# Changing a nanobody against a glutaredoxin domain-containing protein

The target was a glutaredoxin domain-containing protein.

Target sequence: MKVEMYTLSTCPWCNKTKEFFKEKNIDFNYIDYDLADDEEKKRIIADMRQSAGQTSFPFVKIDDEVVVGYDIDKYEELIAKAS

Starting nanobody, numbered sequentially along the chain: QVQLVESGGGLVQAGGSLRLSCAASGNVSYIHAMGWYRQTPGSQRELVATIFAEDNRFAGNTNYVDSVKGRFTISGDNAKNTVYLQMSSLKPEDTAVYYCNLLLADYKRKKIYLYWGQGTQVTVSS

Modelled complex:
Amino acid sequence: MKVEMYTLSTCPWCNKTKEFFKEKNIDFNYIDYDLADDEEKKRIIADMRQSAGQTSFPFVKIDDEVVVGYDIDKYEELIAKAS
Amino acid sequence: QVQLVESGGGLVQAGGSLRLSCAASGNVSYIHAMGWYRQTPGSQRELVATIFAEDNRFAGNTNYVDSVKGRFTISGDNAKNTVYLQMSSLKPEDTAVYYCNLLLADYKRKKIYLYWGQGTQVTVSS
């Protein structure tokens, strides 16, 4: 199971999302958009617009699925599907 | 729908001052932060300044890139949902398109939306 996310360093829901995957012992990668360089910012915005139609955080990819926002029920659903 | 309109750009000689405005309109409840970025042709968009909102008021922390500290000041007017960038002691290297951004919190969906303005040109002549 591959977990990647776009976050904001000052976003409390982004921090809660990181803590959720840590507590599940699930490895994840993240990029804090607000701390990223401009090329990375452009790439992130393009990806989010293609996938979700708006730019919003946290933006969570679990394998091929995108969950926008801190949604524990959806995270657990997709984790169960991957096992 | 949310819209951001920047204004106040223009041509100014080195050492001069300008004040940029960014007005947010539409459904703009629960502002998390607003900020200013700038971009020159052939370069990446750079953060200039951010102001955070606390309890839906612009009374939170501010943050500046080092190159503008002491010269630029970001401030907000809650009644107008508007932020300002007061630019002083302008240098030719401050020449850029300045973009406003807006971070809106959605407490129901537990996410933050990002919006950008269309930009306003600032040109500082040597």

Every structure and effect reported here came from computational prediction rather than measurement.

## Candidate 1: Lys111 to Glu and Leu114 to Lys

According to the model, changing Lys111 to Glu and Leu114 to Lys probably lowered affinity greatly. In the starting design, which served as the reference, both lay in the binder's CDR3 loop, with Lys111 against target Ser56 and Leu114 against target Tyr33 and Phe57. The candidate could not be placed reliably on the target. A charge beside two aromatic rings may have been costly, but so may the charge reversal at 111. Neither change was kept.

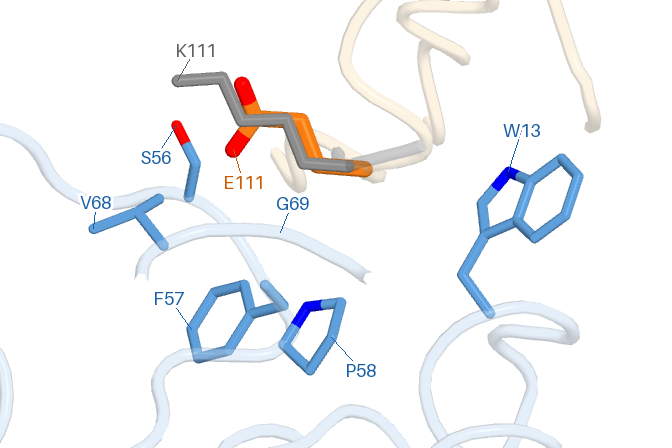
Lys111 to Glu, with the old side chain gray, the new one orange, and target residues including Trp13, Ser56 and Val68 blue. In every panel, a dashed line is a polar contact in that particular model; the discussion ignores those that don't recur across predictions.

## Candidate 2: Phe52 to Arg

Relative to the reference, Phe52 to Arg improved predicted binding. This CDR2 residue rested against target Thr10 both before and after, so the contacts did not explain the gain. A flexible side chain with a polar tip may have suited the threonine's surroundings better than a hydrophobic ring. This candidate became the reference.

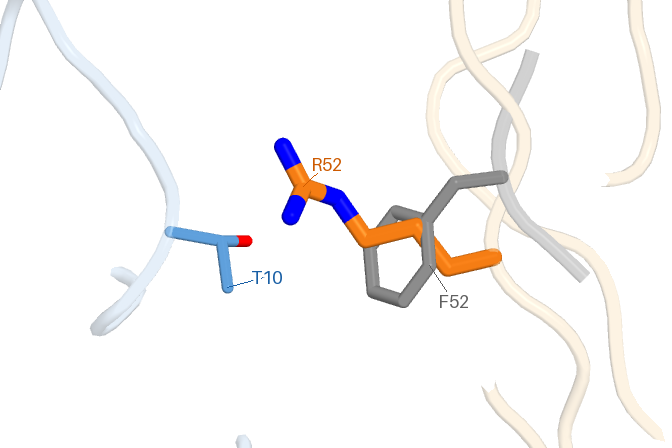
Phe52 to Arg beside target Thr10.

## Candidate 3: Tyr113 to Phe

The computed outcome of Tyr113 to Phe was essentially unchanged engagement of the target. Either ring at this CDR3 position lay against target Ser56, suggesting that the tyrosine hydroxyl contributed little. The reference kept Tyr113.

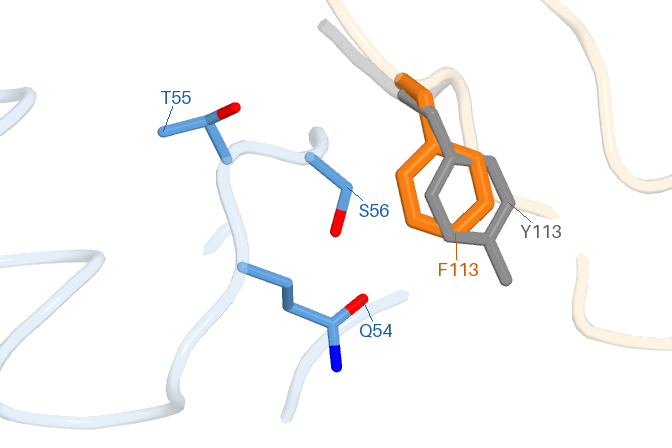
Tyr113 to Phe with target Gln54, Thr55 and Ser56.

## Candidate 4: Asp106 to Phe and Lys111 to Trp

Checked in silico, Asp106 to Phe with Lys111 to Trp looked like a major downgrade. In the reference CDR3, Asp106 only grazed target Trp13, while Lys111 now formed a hydrogen bond to target Gln54. Replacing both charged residues with bulky aromatics left no dependable model of the complex, so the loss could not be traced to particular contacts. Both changes were dropped.

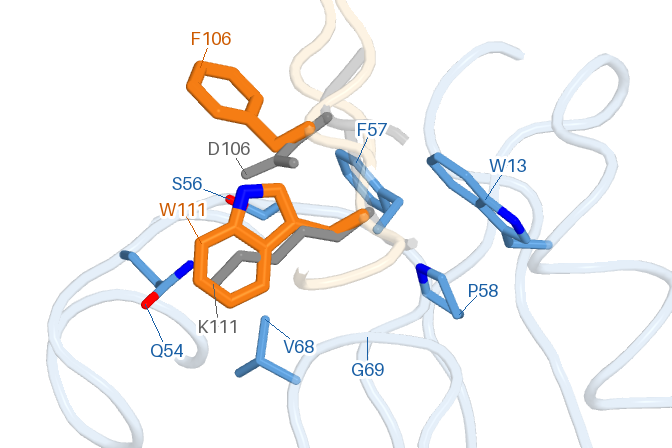
Asp106 to Phe and Lys111 to Trp, with target residues including Trp13, Gln54 and Ser56.

## Candidate 5: Ala105 to Trp

When Ala105 to Trp was introduced into CDR3, binding was predicted to weaken sharply. The alanine had sat against Trp13, on a target helix. The tryptophan touched both Pro12 and Trp13 of the target, but binder Ile112 lost its own contact with Trp13. The large ring probably disturbed packing that a methyl group had left room for, and Ala105 was retained.

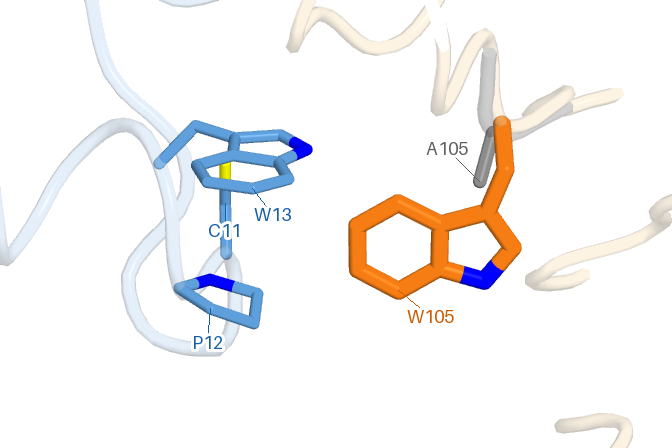
Ala105 to Trp with target Cys11, Pro12 and Trp13.

## Candidate 6: Arg52 to Ser and Ile112 to Tyr

Built from the reference, the candidate with Arg52 to Ser and Ile112 to Tyr was the weaker predicted binder. Serine did not maintain arginine's contact with target Thr10. In CDR3, Ile112 had nestled among target Leu8, Cys11 and Trp13, with a backbone hydrogen bond to target Phe57. Tyrosine preserved that bond but exchanged Leu8 for Pro12, and the bond between the backbones of binder Leu114 and target Thr55 disappeared. Either change could have been responsible, and neither was kept.

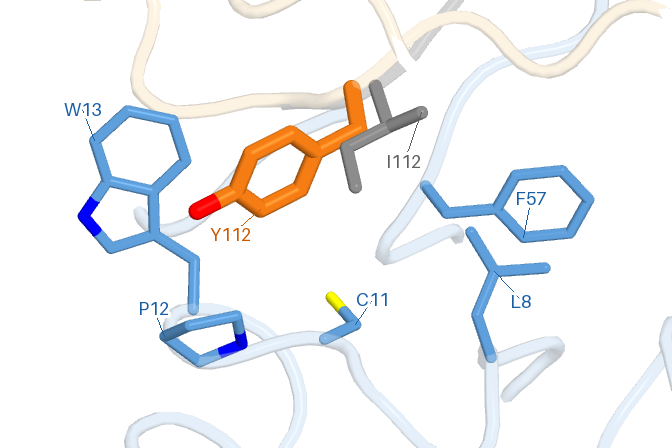
Ile112 to Tyr with target Leu8, Cys11, Pro12, Trp13 and Phe57.

## Candidate 7: Ile112 to Ala and Leu114 to Tyr

The model indicated that Ile112 to Ala with Leu114 to Tyr probably cut affinity severely. Alanine held the backbone bond to target Phe57 but gave up all of isoleucine's packing. Tyr114 lay against target Leu8, Tyr33 and Asp34, without leucine's backbone bonds to target Thr55. A new hydrogen bond from binder Gln39 to target Asp38 evidently did not make up for these losses. The reference stood.

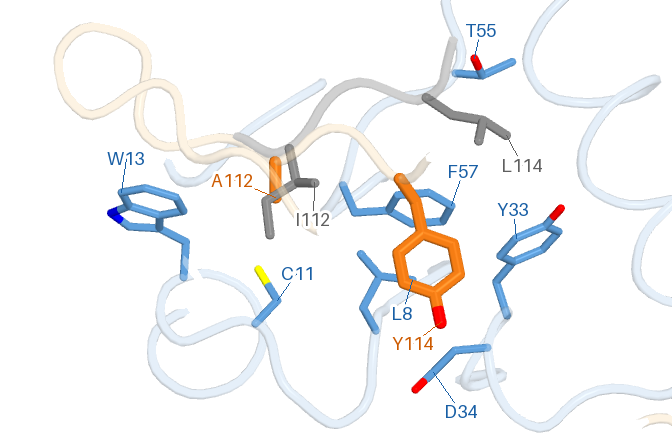
Ile112 to Ala and Leu114 to Tyr, with target residues including Leu8, Trp13, Tyr33 and Thr55.

## Candidate 8: Leu103 to Met and Ile112 to Thr

Compared with the reference, Leu103 to Met with Ile112 to Thr greatly reduced predicted binding. At CDR3 position 103, methionine touched target Leu8 as leucine had. Thr112 kept target Leu8 and the backbone bond to Phe57, but no longer reached Cys11 or Trp13. A smaller, more polar residue in this hydrophobic patch was a plausible cause, although it was not tested alone. Both changes were discarded.

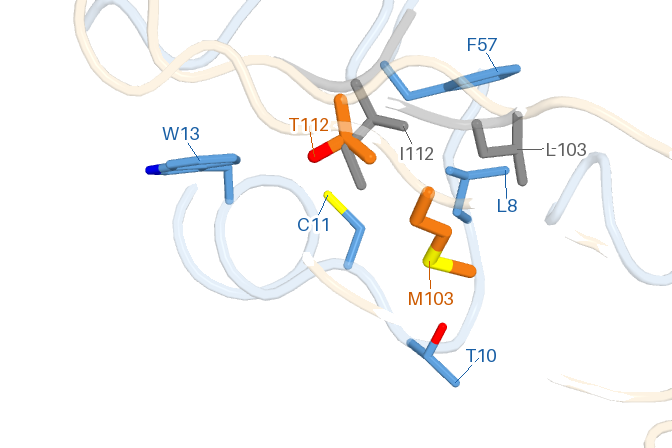
Leu103 to Met and Ile112 to Thr, with target residues including Leu8, Cys11 and Trp13.

## Candidate 9: His32 to Tyr

The modelled outcome of His32 to Tyr was a loss of target engagement. This CDR1 histidine had both pressed against target Thr10 and hydrogen-bonded to it. Tyrosine also bonded to Thr10, including its backbone, but lost the packing, which suggested that close fit mattered as well as hydrogen bonding. His32 stayed.

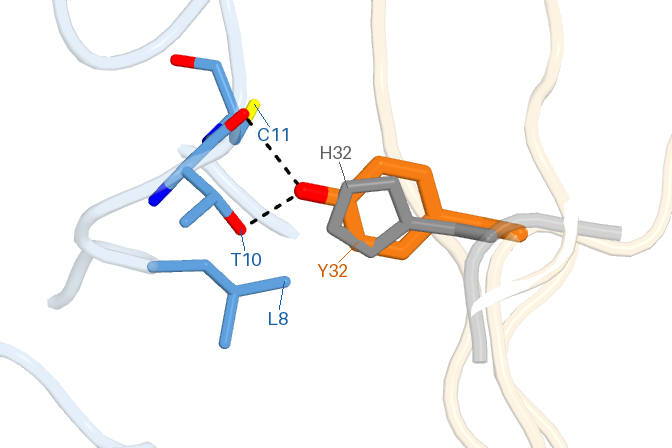
His32 to Tyr with target Leu8, Thr10 and Cys11.

## Candidate 10: His32 to Thr

Examined computationally, His32 to Thr looked like a downgrade. Threonine made no lasting contact with the target. Although it could in principle form hydrogen bonds, it was probably too short to reach target Thr10 as the histidine ring had. The change was not adopted.

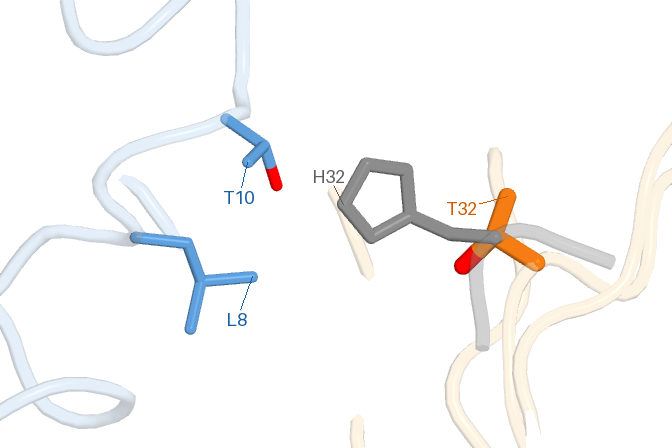
His32 to Thr with target Leu8 and Thr10.

## Candidate 11: His32 to Ser

With His32 to Ser in the binder, binding was expected to weaken greatly. Serine likewise lost both the packing and the hydrogen bond at target Thr10, again pointing to insufficient reach. The contacts did not show why this loss was larger than with threonine. The reference was unchanged.

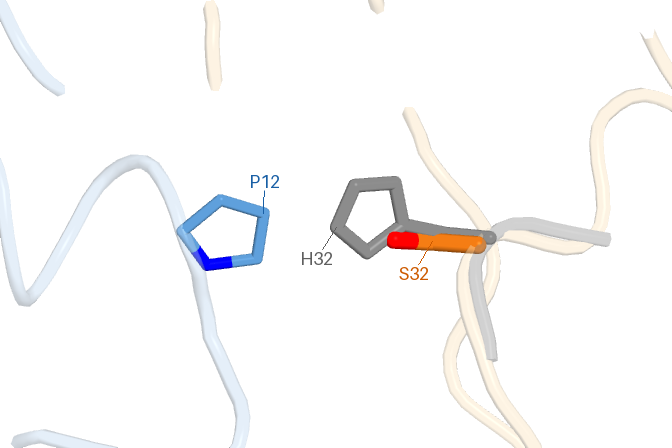
His32 to Ser with target Pro12, the old binder superimposed on the new pose.

## Candidate 12: Lys111 to Tyr

Derived from the reference, the Lys111 to Tyr candidate was predicted to bind neither more strongly nor more weakly. The hydrogen bond to target Gln54 gave way to ring contacts with target Ser56, Val68 and Gly69, while binder Tyr113 settled against Gln54. The new packing apparently just offset what was lost, and the change was not carried forward.

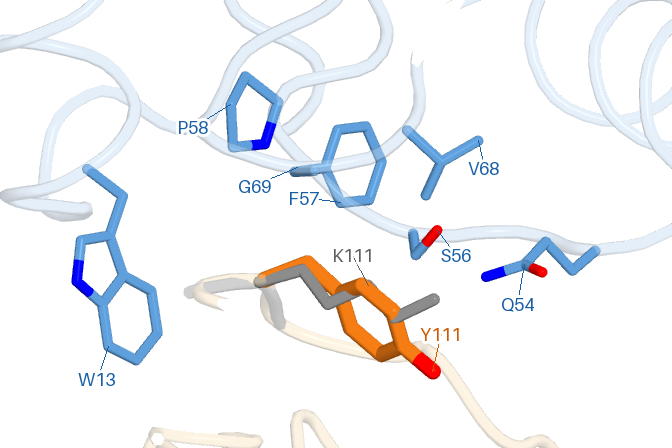
Lys111 to Tyr, with target residues including Gln54, Ser56, Val68 and Gly69.

## Candidate 13: Lys111 to Val

By the model's estimate, Lys111 to Val probably raised affinity. Valine also gave up the bond to target Gln54, resting instead on Gly69 in a target loop. Because glycine has no side chain, a compact hydrophobic group may have fitted closely against the backbone there, with less flexibility to lose than lysine. This candidate, carrying Arg52 and Val111, became the reference.

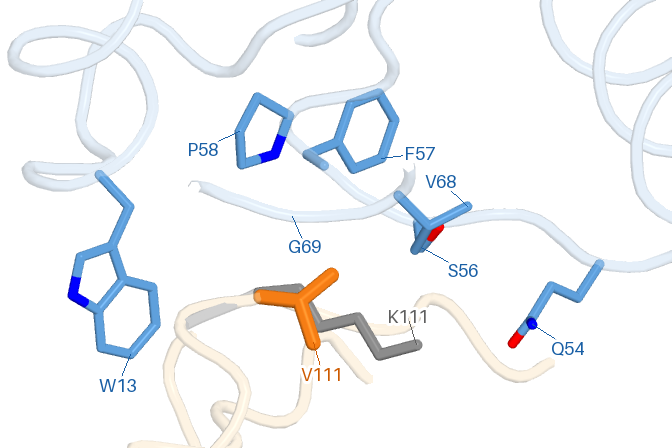
Lys111 to Val, with target residues including Gln54, Ser56 and Gly69.

## Candidate 14: Val111 to Met and Leu114 to Thr

Against the new reference, Val111 to Met with Leu114 to Thr reduced computed binding. Met111 touched target Ser56 rather than Gly69. Thr114 met target Leu8, Tyr33 and Phe57 but lost leucine's packing and backbone bonds at Thr55.

The binder also shifted. Its His32 and Arg52 left target Thr10, with His32 moving to target Pro12, and its Tyr37 engaged target Asp34. The cost may therefore have been spread across the interface. Neither change was retained.

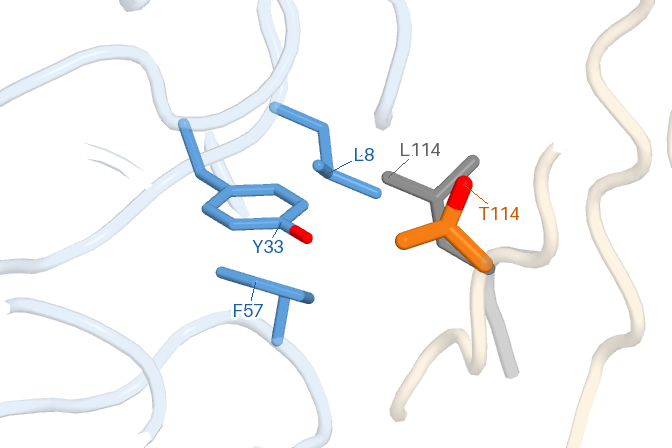
Leu114 to Thr with target Leu8, Tyr33 and Phe57, the old binder overlaid on the new pose.

## Candidate 15: Ile112 to Leu

For Ile112 to Leu, the predicted result was weaker engagement. Leucine kept target Cys11, Trp13 and the backbone bond to Phe57 but missed Leu8, and binder His32 and Arg52 came away from target Thr10. New contacts, including those of binder Gln39 and Gln44 with target Asp38 and Asp37 respectively, did not compensate. Since leucine and isoleucine are isomers, the position of the branch seemed to matter. Ile112 remained.

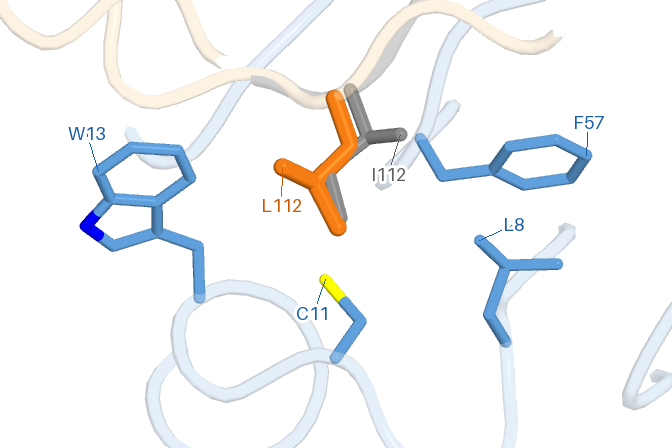
Ile112 to Leu with target Leu8, Cys11, Trp13 and Phe57.

## Candidate 16: Val111 to Trp

In silico, Val111 to Trp appeared to be a step down. Tryptophan spread over target Ser56, Val68 and Gly69, but binder Tyr113 lost its contact with Ser56. The larger ring may have gained its surface at a neighbor's expense. The reference kept Val111.

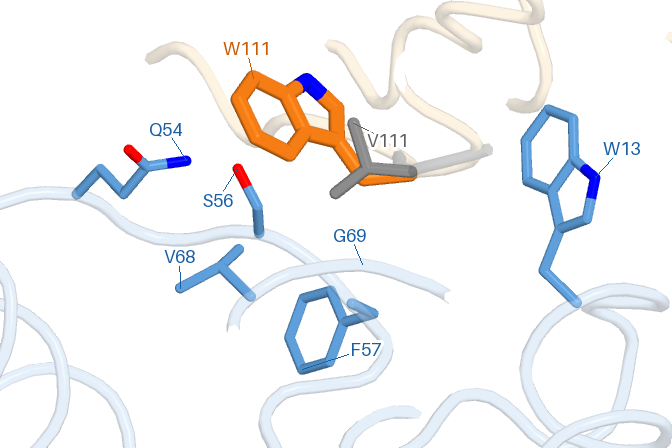
Val111 to Trp, with target residues including Ser56, Val68 and Gly69.

## Candidate 17: Ile112 to Phe

Once Ile112 to Phe was introduced, predicted binding fell steeply. Like tyrosine before it, phenylalanine touched target Cys11, Pro12 and Trp13 and kept the backbone bond to Phe57, but abandoned Leu8. Binder His32 and Arg52 lost target Thr10, although binder Gln44 and Val111 gained contacts elsewhere. Hydrophobicity apparently could not substitute for shape, and the change was dropped.

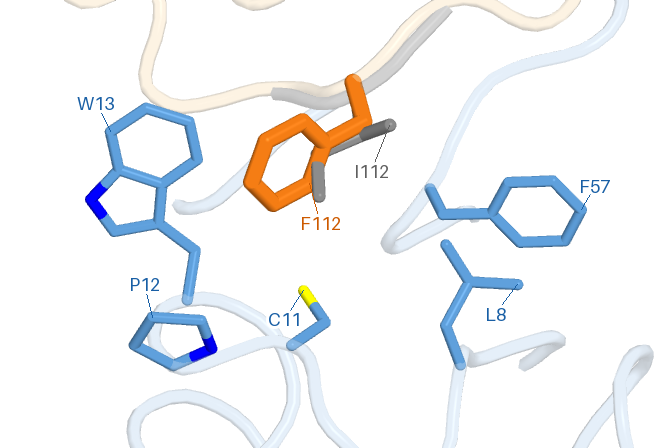
Ile112 to Phe with target Leu8, Cys11, Pro12, Trp13 and Phe57.

## Candidate 18: Leu103 to Phe and Tyr113 to Ser

Made from the reference, the candidate with Leu103 to Phe and Tyr113 to Ser was the stronger predicted binder. Phe103 kept target Leu8 and also reached Tyr33. Ser113 replaced tyrosine's packing against target Gln54 and Ser56 with a hydrogen bond to Ser56.

Elsewhere in the binder, framework Tyr37 formed a hydrogen bond to target Lys41, and Arg109 formed one to target Gln54. Val111 gained contact with target Ser56, while Leu114 lost its packing against target Thr55 but kept its backbone bonds. An aromatic ring by the hydrophobic patch and a small hydroxyl by the polar loop both seemed well matched, though their contributions could not be separated. Both changes were kept.

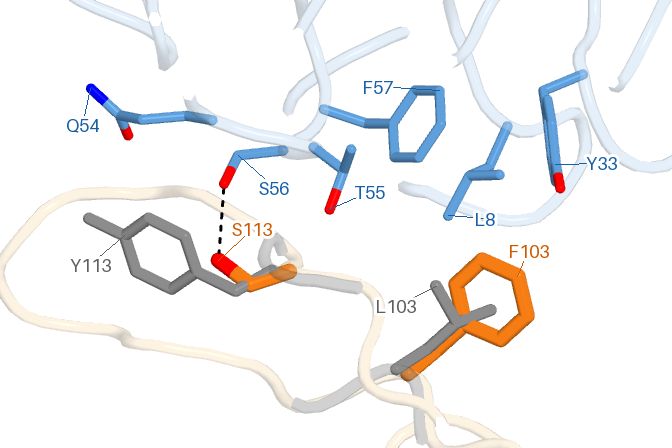
Leu103 to Phe and Tyr113 to Ser, with target residues including Leu8, Tyr33, Gln54 and Ser56.

## The design with Arg52, Phe103, Val111 and Ser113

Candidate 18 was the best design overall, combining Phe52 to Arg, Leu103 to Phe, Lys111 to Val and Tyr113 to Ser. It was predicted to bind far better than the starting nanobody, and its interface was modelled with confidence.

Final sequence: QVQLVESGGGLVQAGGSLRLSCAASGNVSYIHAMGWYRQTPGSQRELVATIRAEDNRFAGNTNYVDSVKGRFTISGDNAKNTVYLQMSSLKPEDTAVYYCNLFLADYKRKVISLYWGQGTQVTVSS

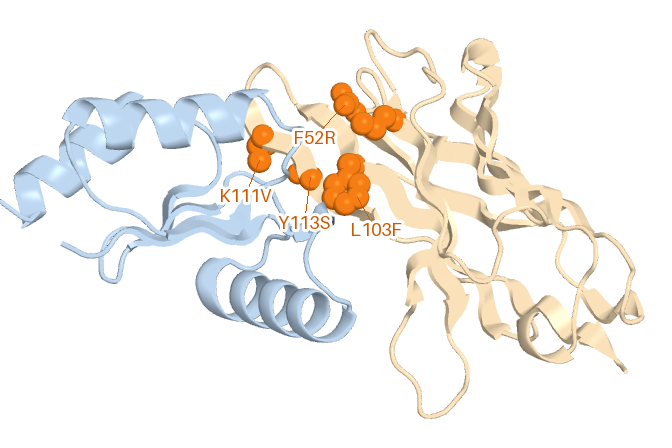
The whole final complex, with the target pale blue, the binder pale orange and the side chains that differ from the start as orange spheres.

## What the predictions favored for this target

CDR3 carried most of the interface. The backbones of binder Lys110, Ile112 and Leu114 bonded to those of target Tyr70, Phe57 and Thr55, respectively. At 112 the predictions favored isoleucine, the only residue tried that touched target Leu8, Cys11 and Trp13 together. Every candidate replacing it fared worse despite keeping its backbone bond, although only leucine and phenylalanine were tested alone.

Around that center, the predictions favored a small residue at binder position 105, where alanine shared target Trp13 with binder Tyr107, Lys110 and Ile112. They also favored compact valine at 111 against target Gly69, and the pairing of aromatic Phe103 with small, polar Ser113. Leucine at 114, against target Tyr33, appeared worth keeping, though it was only ever replaced alongside another change. Outside CDR3, target Thr10 was best served by histidine at binder position 32, which supplied both packing and a hydrogen bond, and by arginine at 52.

The predictions argued against tryptophan at 105 or 111, tyrosine or short polar residues at 32, a differently shaped side chain at 112, and the combination of Glu111 with Lys114. New contacts alone were a poor guide, since several candidates gained them while losing their hold on target Thr10 or part of their packing against Trp13, and were predicted to bind more weakly.